How does a small helical protein hold on to a surface where hydrocarbon side chains lie among amides, charges and exposed backbone? Covering the nonpolar parts releases ordered water, but every polar group buried along with them gives up its water and needs a new partner. That is the problem posed by this largely helical site on a DUF222 domain-containing protein from Kribbella.

The target sequence is: MGYDEFRAEYDQVMLACLTAKLSVDGLAEQVDRLAGLLVALPPLDRNRAAADVDNLQDILRNARHAPYVDSPAFTEASRVFGLANADWGTAMERANRARQGVRDIHAIAARVPDPEEREAVLQLTEPLDLLIVALEPGR

The starting design, a minibinder of 87 residues in three helices, is: IEKYWRRFFFTKGAADNLAGEDDPDVKELVEALQELLILLAKYGFTAQENKRQGGNPDLEEELEDIEEDIEEVDEEIDRIAERIASR

In silico complex, binder last:
Amino acid sequence: MGYDEFRAEYDQVMLACLTAKLSVDGLAEQVDRLAGLLVALPPLDRNRAAADVDNLQDILRNARHAPYVDSPAFTEASRVFGLANADWGTAMERANRARQGVRDIHAIAARVPDPEEREAVLQLTEPLDLLIVALEPGR
Amino acid sequence: IEKYWRRFFFTKGAADNLAGEDDPDVKELVEALQELLILLAKYGFTAQENKRQGGNPDLEEELEDIEEDIEEVDEEIDRIAERIASR
């Protein structure tokens, strides 16, 4: 098996993720299948193919956060996120609001004892971090 | 409502793997995903408040409006994602 053949299969799975055509279990099965193909690749290709598999594993990990979306901590963090993402005011005012939202979500997560629930809560900081970067002058 | 969170996690994850490209379609997708996240958060907060009040017709109407907005954004995301997938 060559890398181009492996990559074509990876691209099919990634496009299914992009269009949300996979269940969580379906993605897990595809990740296991692609990981099992790594030994069939030339040694020079295995590192980049393993990185491709790692990208799919990251998607799978995030998708498994879905059961936590109804938790009280996630709901509180979602409220903080919604207020922090408000689009009124100057760019500086919006960025400051987003920064405070990030701090507040971290404070909520710090009170969550379950590591997986904590990770799900902290995921809400990522869009705020991106917003802050987008609002900075010259960026 | 959980199906739209699943959409967000799957499509966002794939889009993040494309984020290094200067591609107008990927930028449009990321913007739509941010809008979806905002609507999902608003839905969750409003639903929790409705439950705390024991059912409030005004909040129930708001939840219907938010869900309609979510469906519209989800359809937009699907159109953009299919456009990218078909290139």

Every structure and every effect on binding here comes from a computer prediction, and none is measured. All substitutions are in the binder, and each variant is built from and compared with the reference, meaning the best design so far.

Q: Binder Thr11, in the first helix, lies against target Leu18 and hydrogen-bonds to its backbone, while Glu67, in the binder's third helix, has no consistent partner. What do T11Y and E67L do together?

A: The variant ranks worse, and the model cannot place it reliably on the target. A long tyrosine probably cannot reproduce threonine's close approach to the backbone, although either substitution could be responsible.

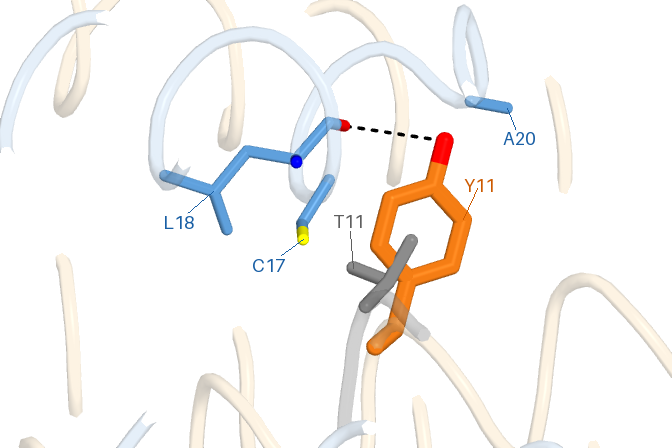
T11Y near target Cys17, Leu18 and Ala20, with the old side chain in gray, the new one in orange and target residues in blue. Each close-up shows one of several predicted models, with close polar atoms joined by dashes; the text goes by what most predictions agree on, which may be fewer bonds.

Q: Asn17, in the binder's first helix, rests against target Asn55. What happens with N17D, which keeps the shape and adds a negative charge?

A: The substitution is predicted to be damaging, and no dependable binding arrangement emerges. Aspartate lacks the amide's hydrogen-bond donor and costs more to remove from water, either of which may matter here.

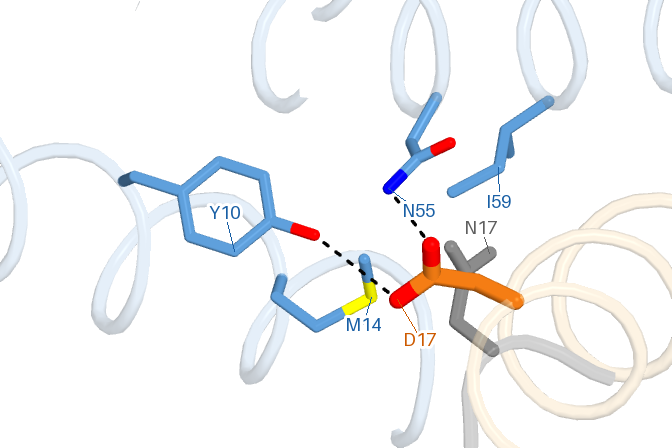
N17D among target Tyr10, Met14, Asn55 and Ile59.

Q: T11F removes the hydroxyl from the binder position that bonds to the backbone of target Leu18, and G20D changes a loop glycine with no regular target contact. How does the pair fare?

A: It gives a poorer predicted binder. Phe11 still touches target Leu18, but the hydrogen bond goes, as do contacts from other binder residues to target Cys17, Leu22 and Ser78. Both aromatic replacements suggest that a small hydroxyl-bearing residue fits better, though neither is tested alone.

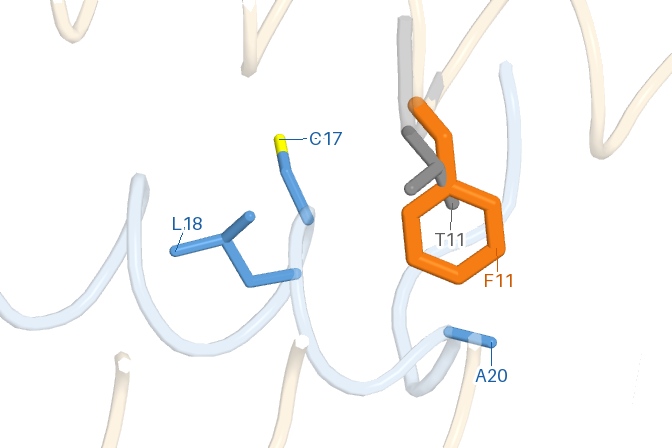
T11F beside target Cys17, Leu18 and Ala20.

Q: Binder Ala41, in the second helix, sits against target Ser78. What comes of enlarging it with A41V?

A: The change is predicted to be tolerated, ranking about level, and the reference stays. Valine reaches target Phe81 as well as Ser78, while binder Gln48 loses target Thr75. The gain and loss may offset each other.

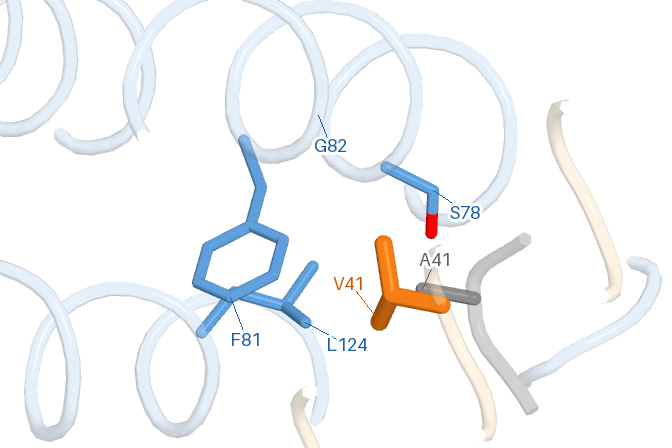
A41V with target Ser78, Phe81, Gly82 and Leu124.

Q: Binder Phe10, in the first helix, nestles among target Cys17, Leu22, Ser23, Val24, Leu27 and Ala63. What does the calculation make of F10R?

A: It is disfavored, and the binder's placement becomes uncertain. The likely reason is that this mostly nonpolar pocket offers no countercharge to repay the cost of burying arginine.

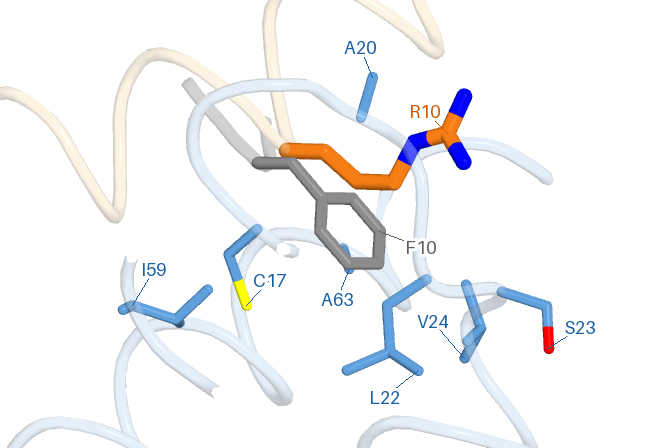
F10R amid target Cys17, Leu22, Val24, Ile59 and Ala63.

Q: F10Y adds a hydroxyl to the ring in that pocket, and A85E replaces a third-helix alanine that only grazes target Leu15 and Leu18. Which way does the ranking move?

A: The variant ranks worse. Binder Tyr10 hydrogen-bonds to the backbone of target Leu22, Ser23 and Val24, and Glu85 meets target Leu15. However, the ring leaves target Cys17, and despite some gains elsewhere, binder Ala41, Gln48 and Ile84 lose contacts. Accommodating the hydroxyl may disturb the wider fit, but A85E could also contribute.

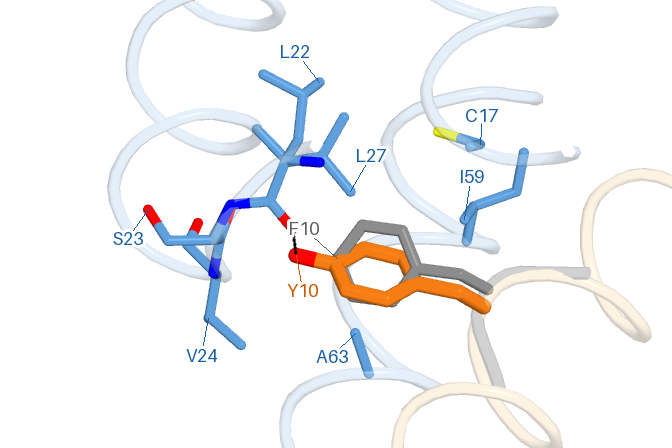
F10Y with target Cys17, Leu22, Ser23, Val24 and Leu27.

Q: Binder Phe9, in the first helix, touches target Asn62, His65, Ala66, Val69 and Gln123. What happens when F9Y is combined with E67L, away from the interface?

A: The modelled interface improves, and both substitutions enter the reference. Tyr9 hydrogen-bonds to target Gln123 and keeps most of the ring's neighbours, exchanging Val69 for Ala63. Binder Leu67 has no consistent target contact. A hydroxyl plausibly suits these partly polar surroundings, although the credit cannot be divided between the two changes.

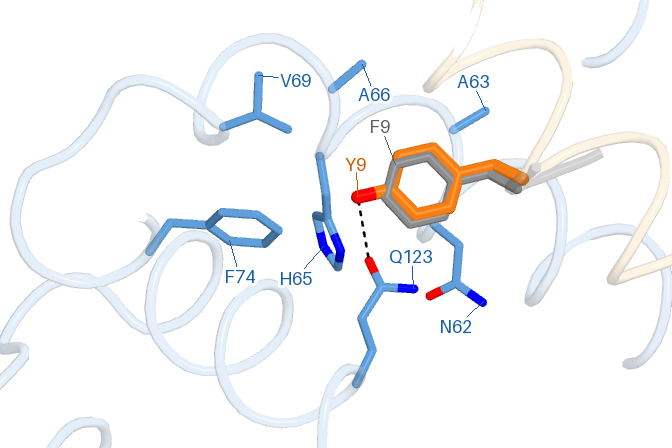
F9Y beside target Asn62, His65, Ala66, Val69 and Gln123.

Q: Binder Leu37, in the second helix, contacts target Phe81 and Pro127. Binder Glu82, in the third, touches target Thr19 and forms a salt bridge with Lys21. What follows from L37K with E82D?

A: The pair is predicted to be damaging. Lys37 keeps only target Pro127, and Asp82 loses the salt bridge and just skims Thr19. Binder Arg7 and Ile38 also lose contacts. Lysine's charge may be unwelcome on a nonpolar patch, and aspartate may be too short to reach its partner.

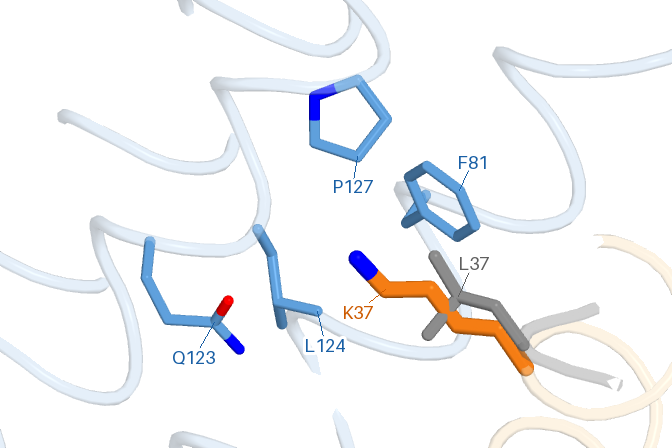
L37K near target Phe81, Gln123, Leu124 and Pro127.

Q: In the current reference, binder Phe10 occupies its pocket and also touches target Ile59. What is the effect of F10L?

A: This is a better predicted binder, and it becomes the reference. Leu10 contacts just Cys17 and Ala63 of the target, and binder Gln48 loses a hydrogen bond to target Arg79, so the contacts do not explain the gain. Perhaps a smaller nonpolar side chain settles in with less strain.

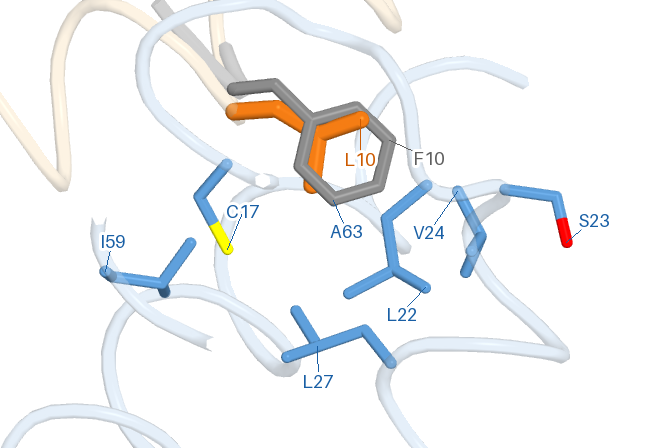
F10L amid target Cys17, Leu22, Val24, Ile59 and Ala63.

Q: Binder Glu82 lies against target Thr19 and pairs with Lys21. What happens when E82Q removes its charge but keeps its length?

A: The ranking is essentially unchanged, and the reference keeps glutamate. Gln82 retains the contact with target Thr19 without the salt bridge. That ion pair therefore seems to contribute little, and its loss alone is unlikely to explain the result of L37K with E82D.

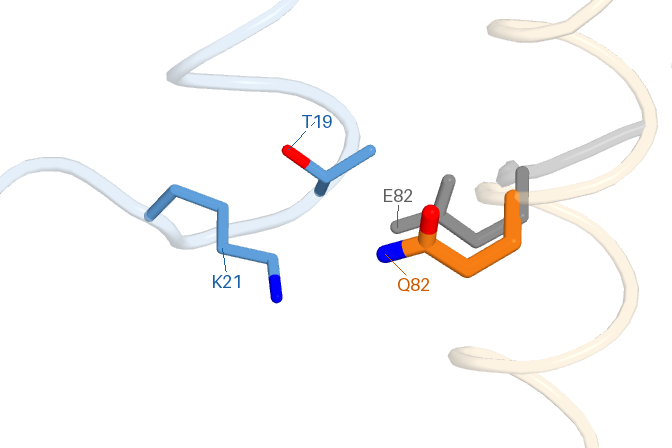
E82Q beside target Thr19 and Lys21.

Q: Binder Asp78, also in the third helix, brushes target Thr19. How does D78N fare?

A: It is predicted to be tolerated, with no clear gain, and is not carried forward. Asn78 makes the same glancing contact, which suggests that charge matters little at this edge.

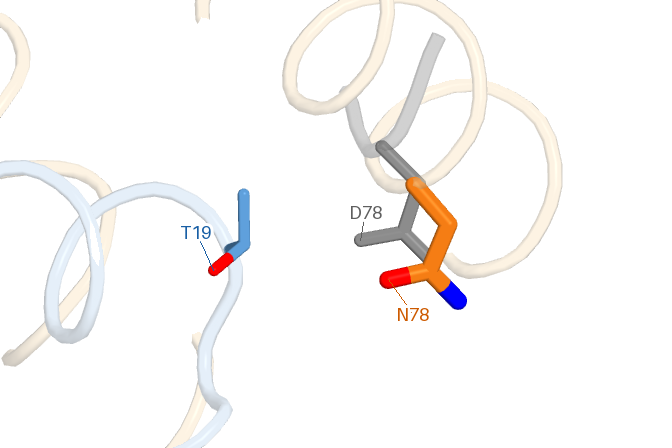
D78N next to target Thr19.

Q: Binder Ala41 now touches both Ser78 and Phe81 of the target. What does an amide do there, in A41N?

A: The modelled interface deteriorates. Asn41 contacts target Phe81 and makes a backbone-mediated hydrogen bond with Ser78. Since the similarly sized valine is tolerated in an earlier reference, the cost probably lies more in burying a polar group than in bulk.

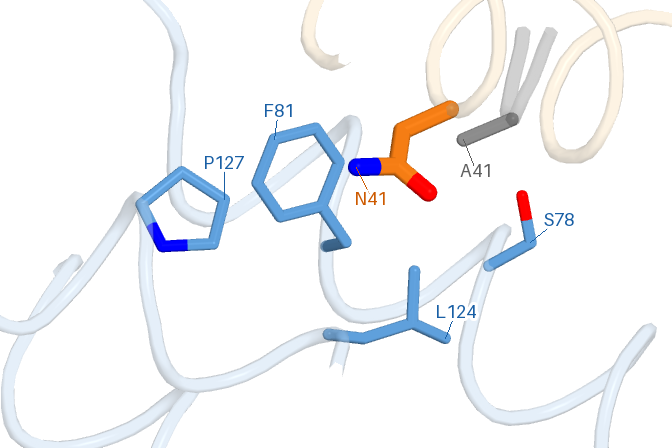
A41N with target Ser78, Phe81, Leu124 and Pro127.

Q: Binder Gly13, in the first helix, is only just within reach of target Ile59. What happens when G13F puts a ring there?

A: The variant ranks far worse. Phe13 contacts target Ile59, Asn62 and Gln123, but binder Ala14 loses target Met14, and binder Glu2 leaves target Ala66 and sits near the like-charged Asp70. Although binder Arg7 gains a backbone hydrogen bond, the ring probably acts as a wedge where glycine lets the helices approach closely.

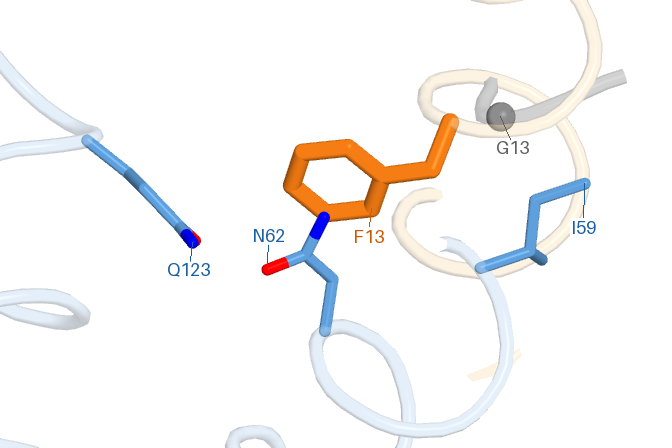
G13F among target Ile59, Asn62 and Gln123.

Q: In the binder's first helix, Glu2 touches target Ala66, and Leu10 touches target Cys17 and Ala63. What do E2A and L10E do together?

A: They are strongly disfavored by the calculation, which finds no trustworthy placement for the binder. A contribution from E2A cannot be excluded, but the result agrees with F10R in suggesting that the pocket resists charge of either sign.

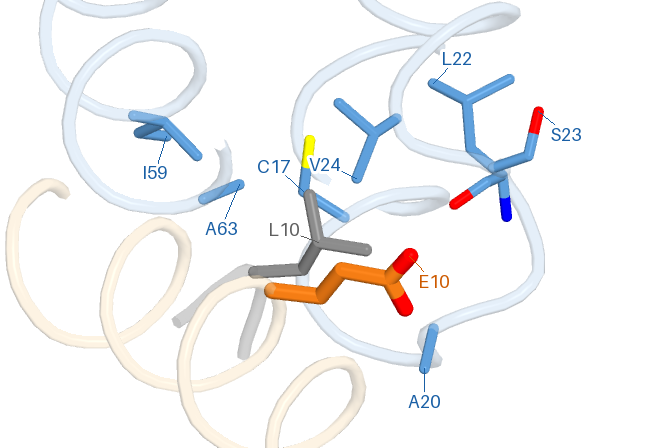
L10E, with the variant overlaid on the earlier design's pose, near target Cys17, Leu22, Val24 and Ala63.

Q: Binder Lys12, in the first helix, forms a salt bridge with target Glu126. What is the result of K12L?

A: The variant is a poorer predicted binder. Leu12 finds no lasting partner, and binder Glu82 slips from target Thr19. This ion pair appears more useful than the one at position 82, so each salt bridge has to be judged in its own setting.

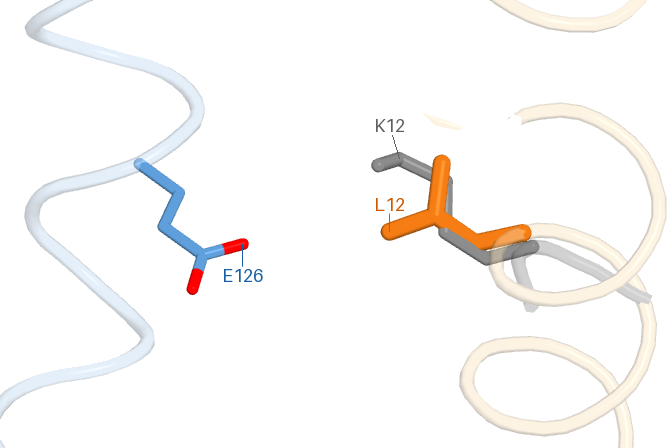
K12L opposite target Glu126.

Q: Binder Leu29, in the second helix, and Ile84, in the third, both lean on target Leu18. How do L29M and I84T fare together?

A: They rank worse. Both new side chains still reach target Leu18, while binder Gln34 gains target Leu130 and binder Glu82 loses target Thr19. These contacts give no clear explanation, though a more flexible methionine and a smaller, polar threonine may cover the leucine less well.

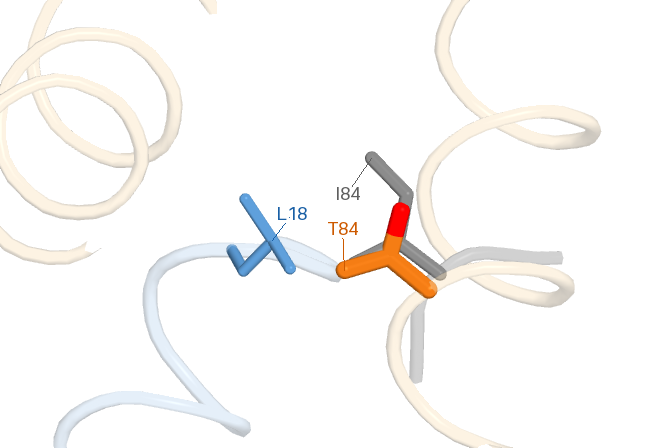
I84T beside target Leu18.

Q: Binder Arg7, in the first helix, lies against Ala20 in a target loop. What does R7Y bring?

A: The modelled interface deteriorates. Tyr7 still touches target Ala20, but the binder shifts. Its Trp5 gains target Leu124 and its Phe8 gains Gln123 and Pro127, while its Thr11 loses both packing and hydrogen bond with target Leu18, and its Ala14 loses Met14. The rigid ring may push the helix away from more valuable contacts.

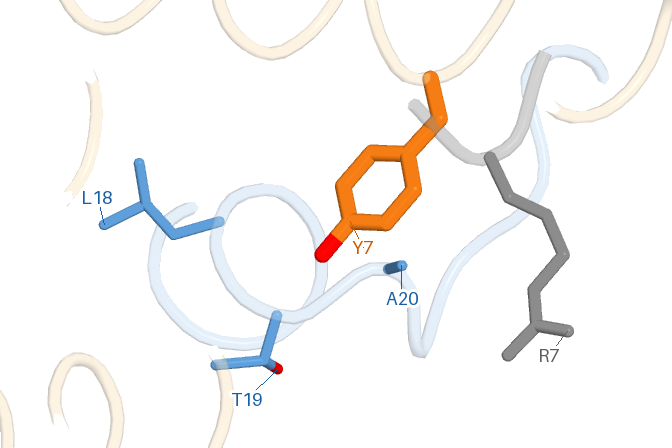
R7Y near target Leu18, Thr19 and Ala20.

Q: Binder Leu37 touches only target Pro127 in the current reference. What happens with L37H?

A: The substitution is predicted to be advantageous and joins the reference. His37 contacts target Phe81 and Leu124 in place of Pro127. Its flat, usually neutral ring may fit this patch better than leucine does, without the full charge that lysine brings.

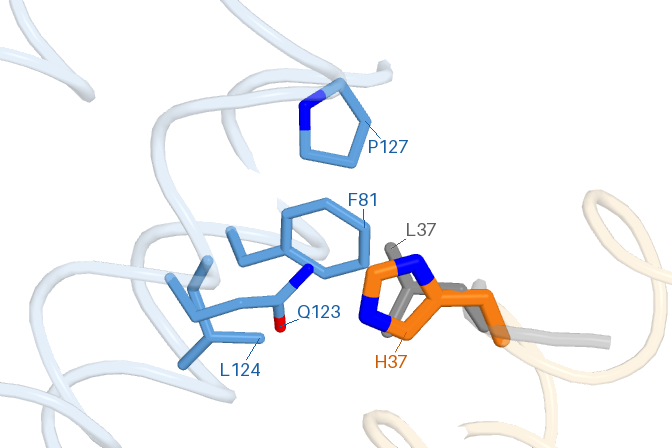
L37H among target Phe81, Gln123, Leu124 and Pro127.

The best design overall carries F9Y, F10L, L37H and E67L. It is a far better predicted binder than the starting design, and its interface is modelled with confidence.

Its sequence is: IEKYWRRFYLTKGAADNLAGEDDPDVKELVEALQELHILLAKYGFTAQENKRQGGNPDLEEELEDILEDIEEVDEEIDRIAERIASR

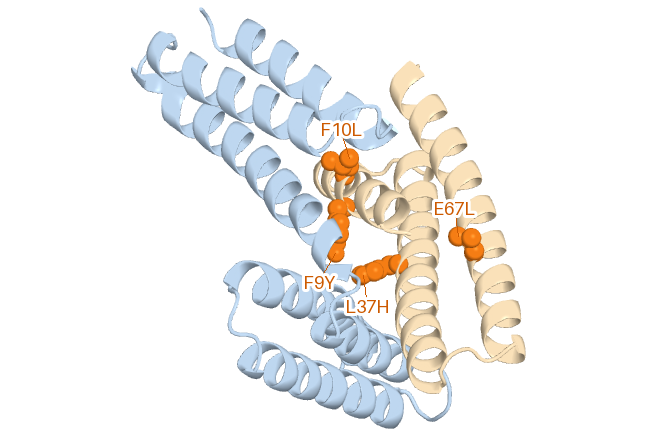
The whole final complex, with the target in pale blue, the binder in pale orange and the side chains that differ from the start as orange spheres.

What, then, does this target want? The predictions favor an interface carried mainly by the binder's first helix. Trp5 covers target Val69 and Phe74, Tyr9 lies along the target helix from Asn62 to Ala66, and position 10 takes a nonpolar side chain, with leucine preferred to phenylalanine. Small residues suit the middle of the helix, where Thr11 bonds to the backbone of target Cys17 and Leu18, and Gly13 and Ala14 appear to allow a close approach. The calculation also favors keeping binder Arg7, Lys12 and a neutral Asn17, which hydrogen-bonds to target Asn55.

On the second helix, the predictions favor histidine at 37 and a small nonpolar residue at 41, both against target Phe81. Binder Leu29 and Ile84 are best kept around target Leu18, whereas the charges at binder positions 78 and 82 each seem dispensable. The changes to avoid are charge at 10, an acid at 17, an amide at 41, a large ring at 7 or 13 and, less certainly, a ring at 11 or lysine at 37. Throughout, the predictions favor side chains that match their surroundings in size and polarity over those that merely add contacts.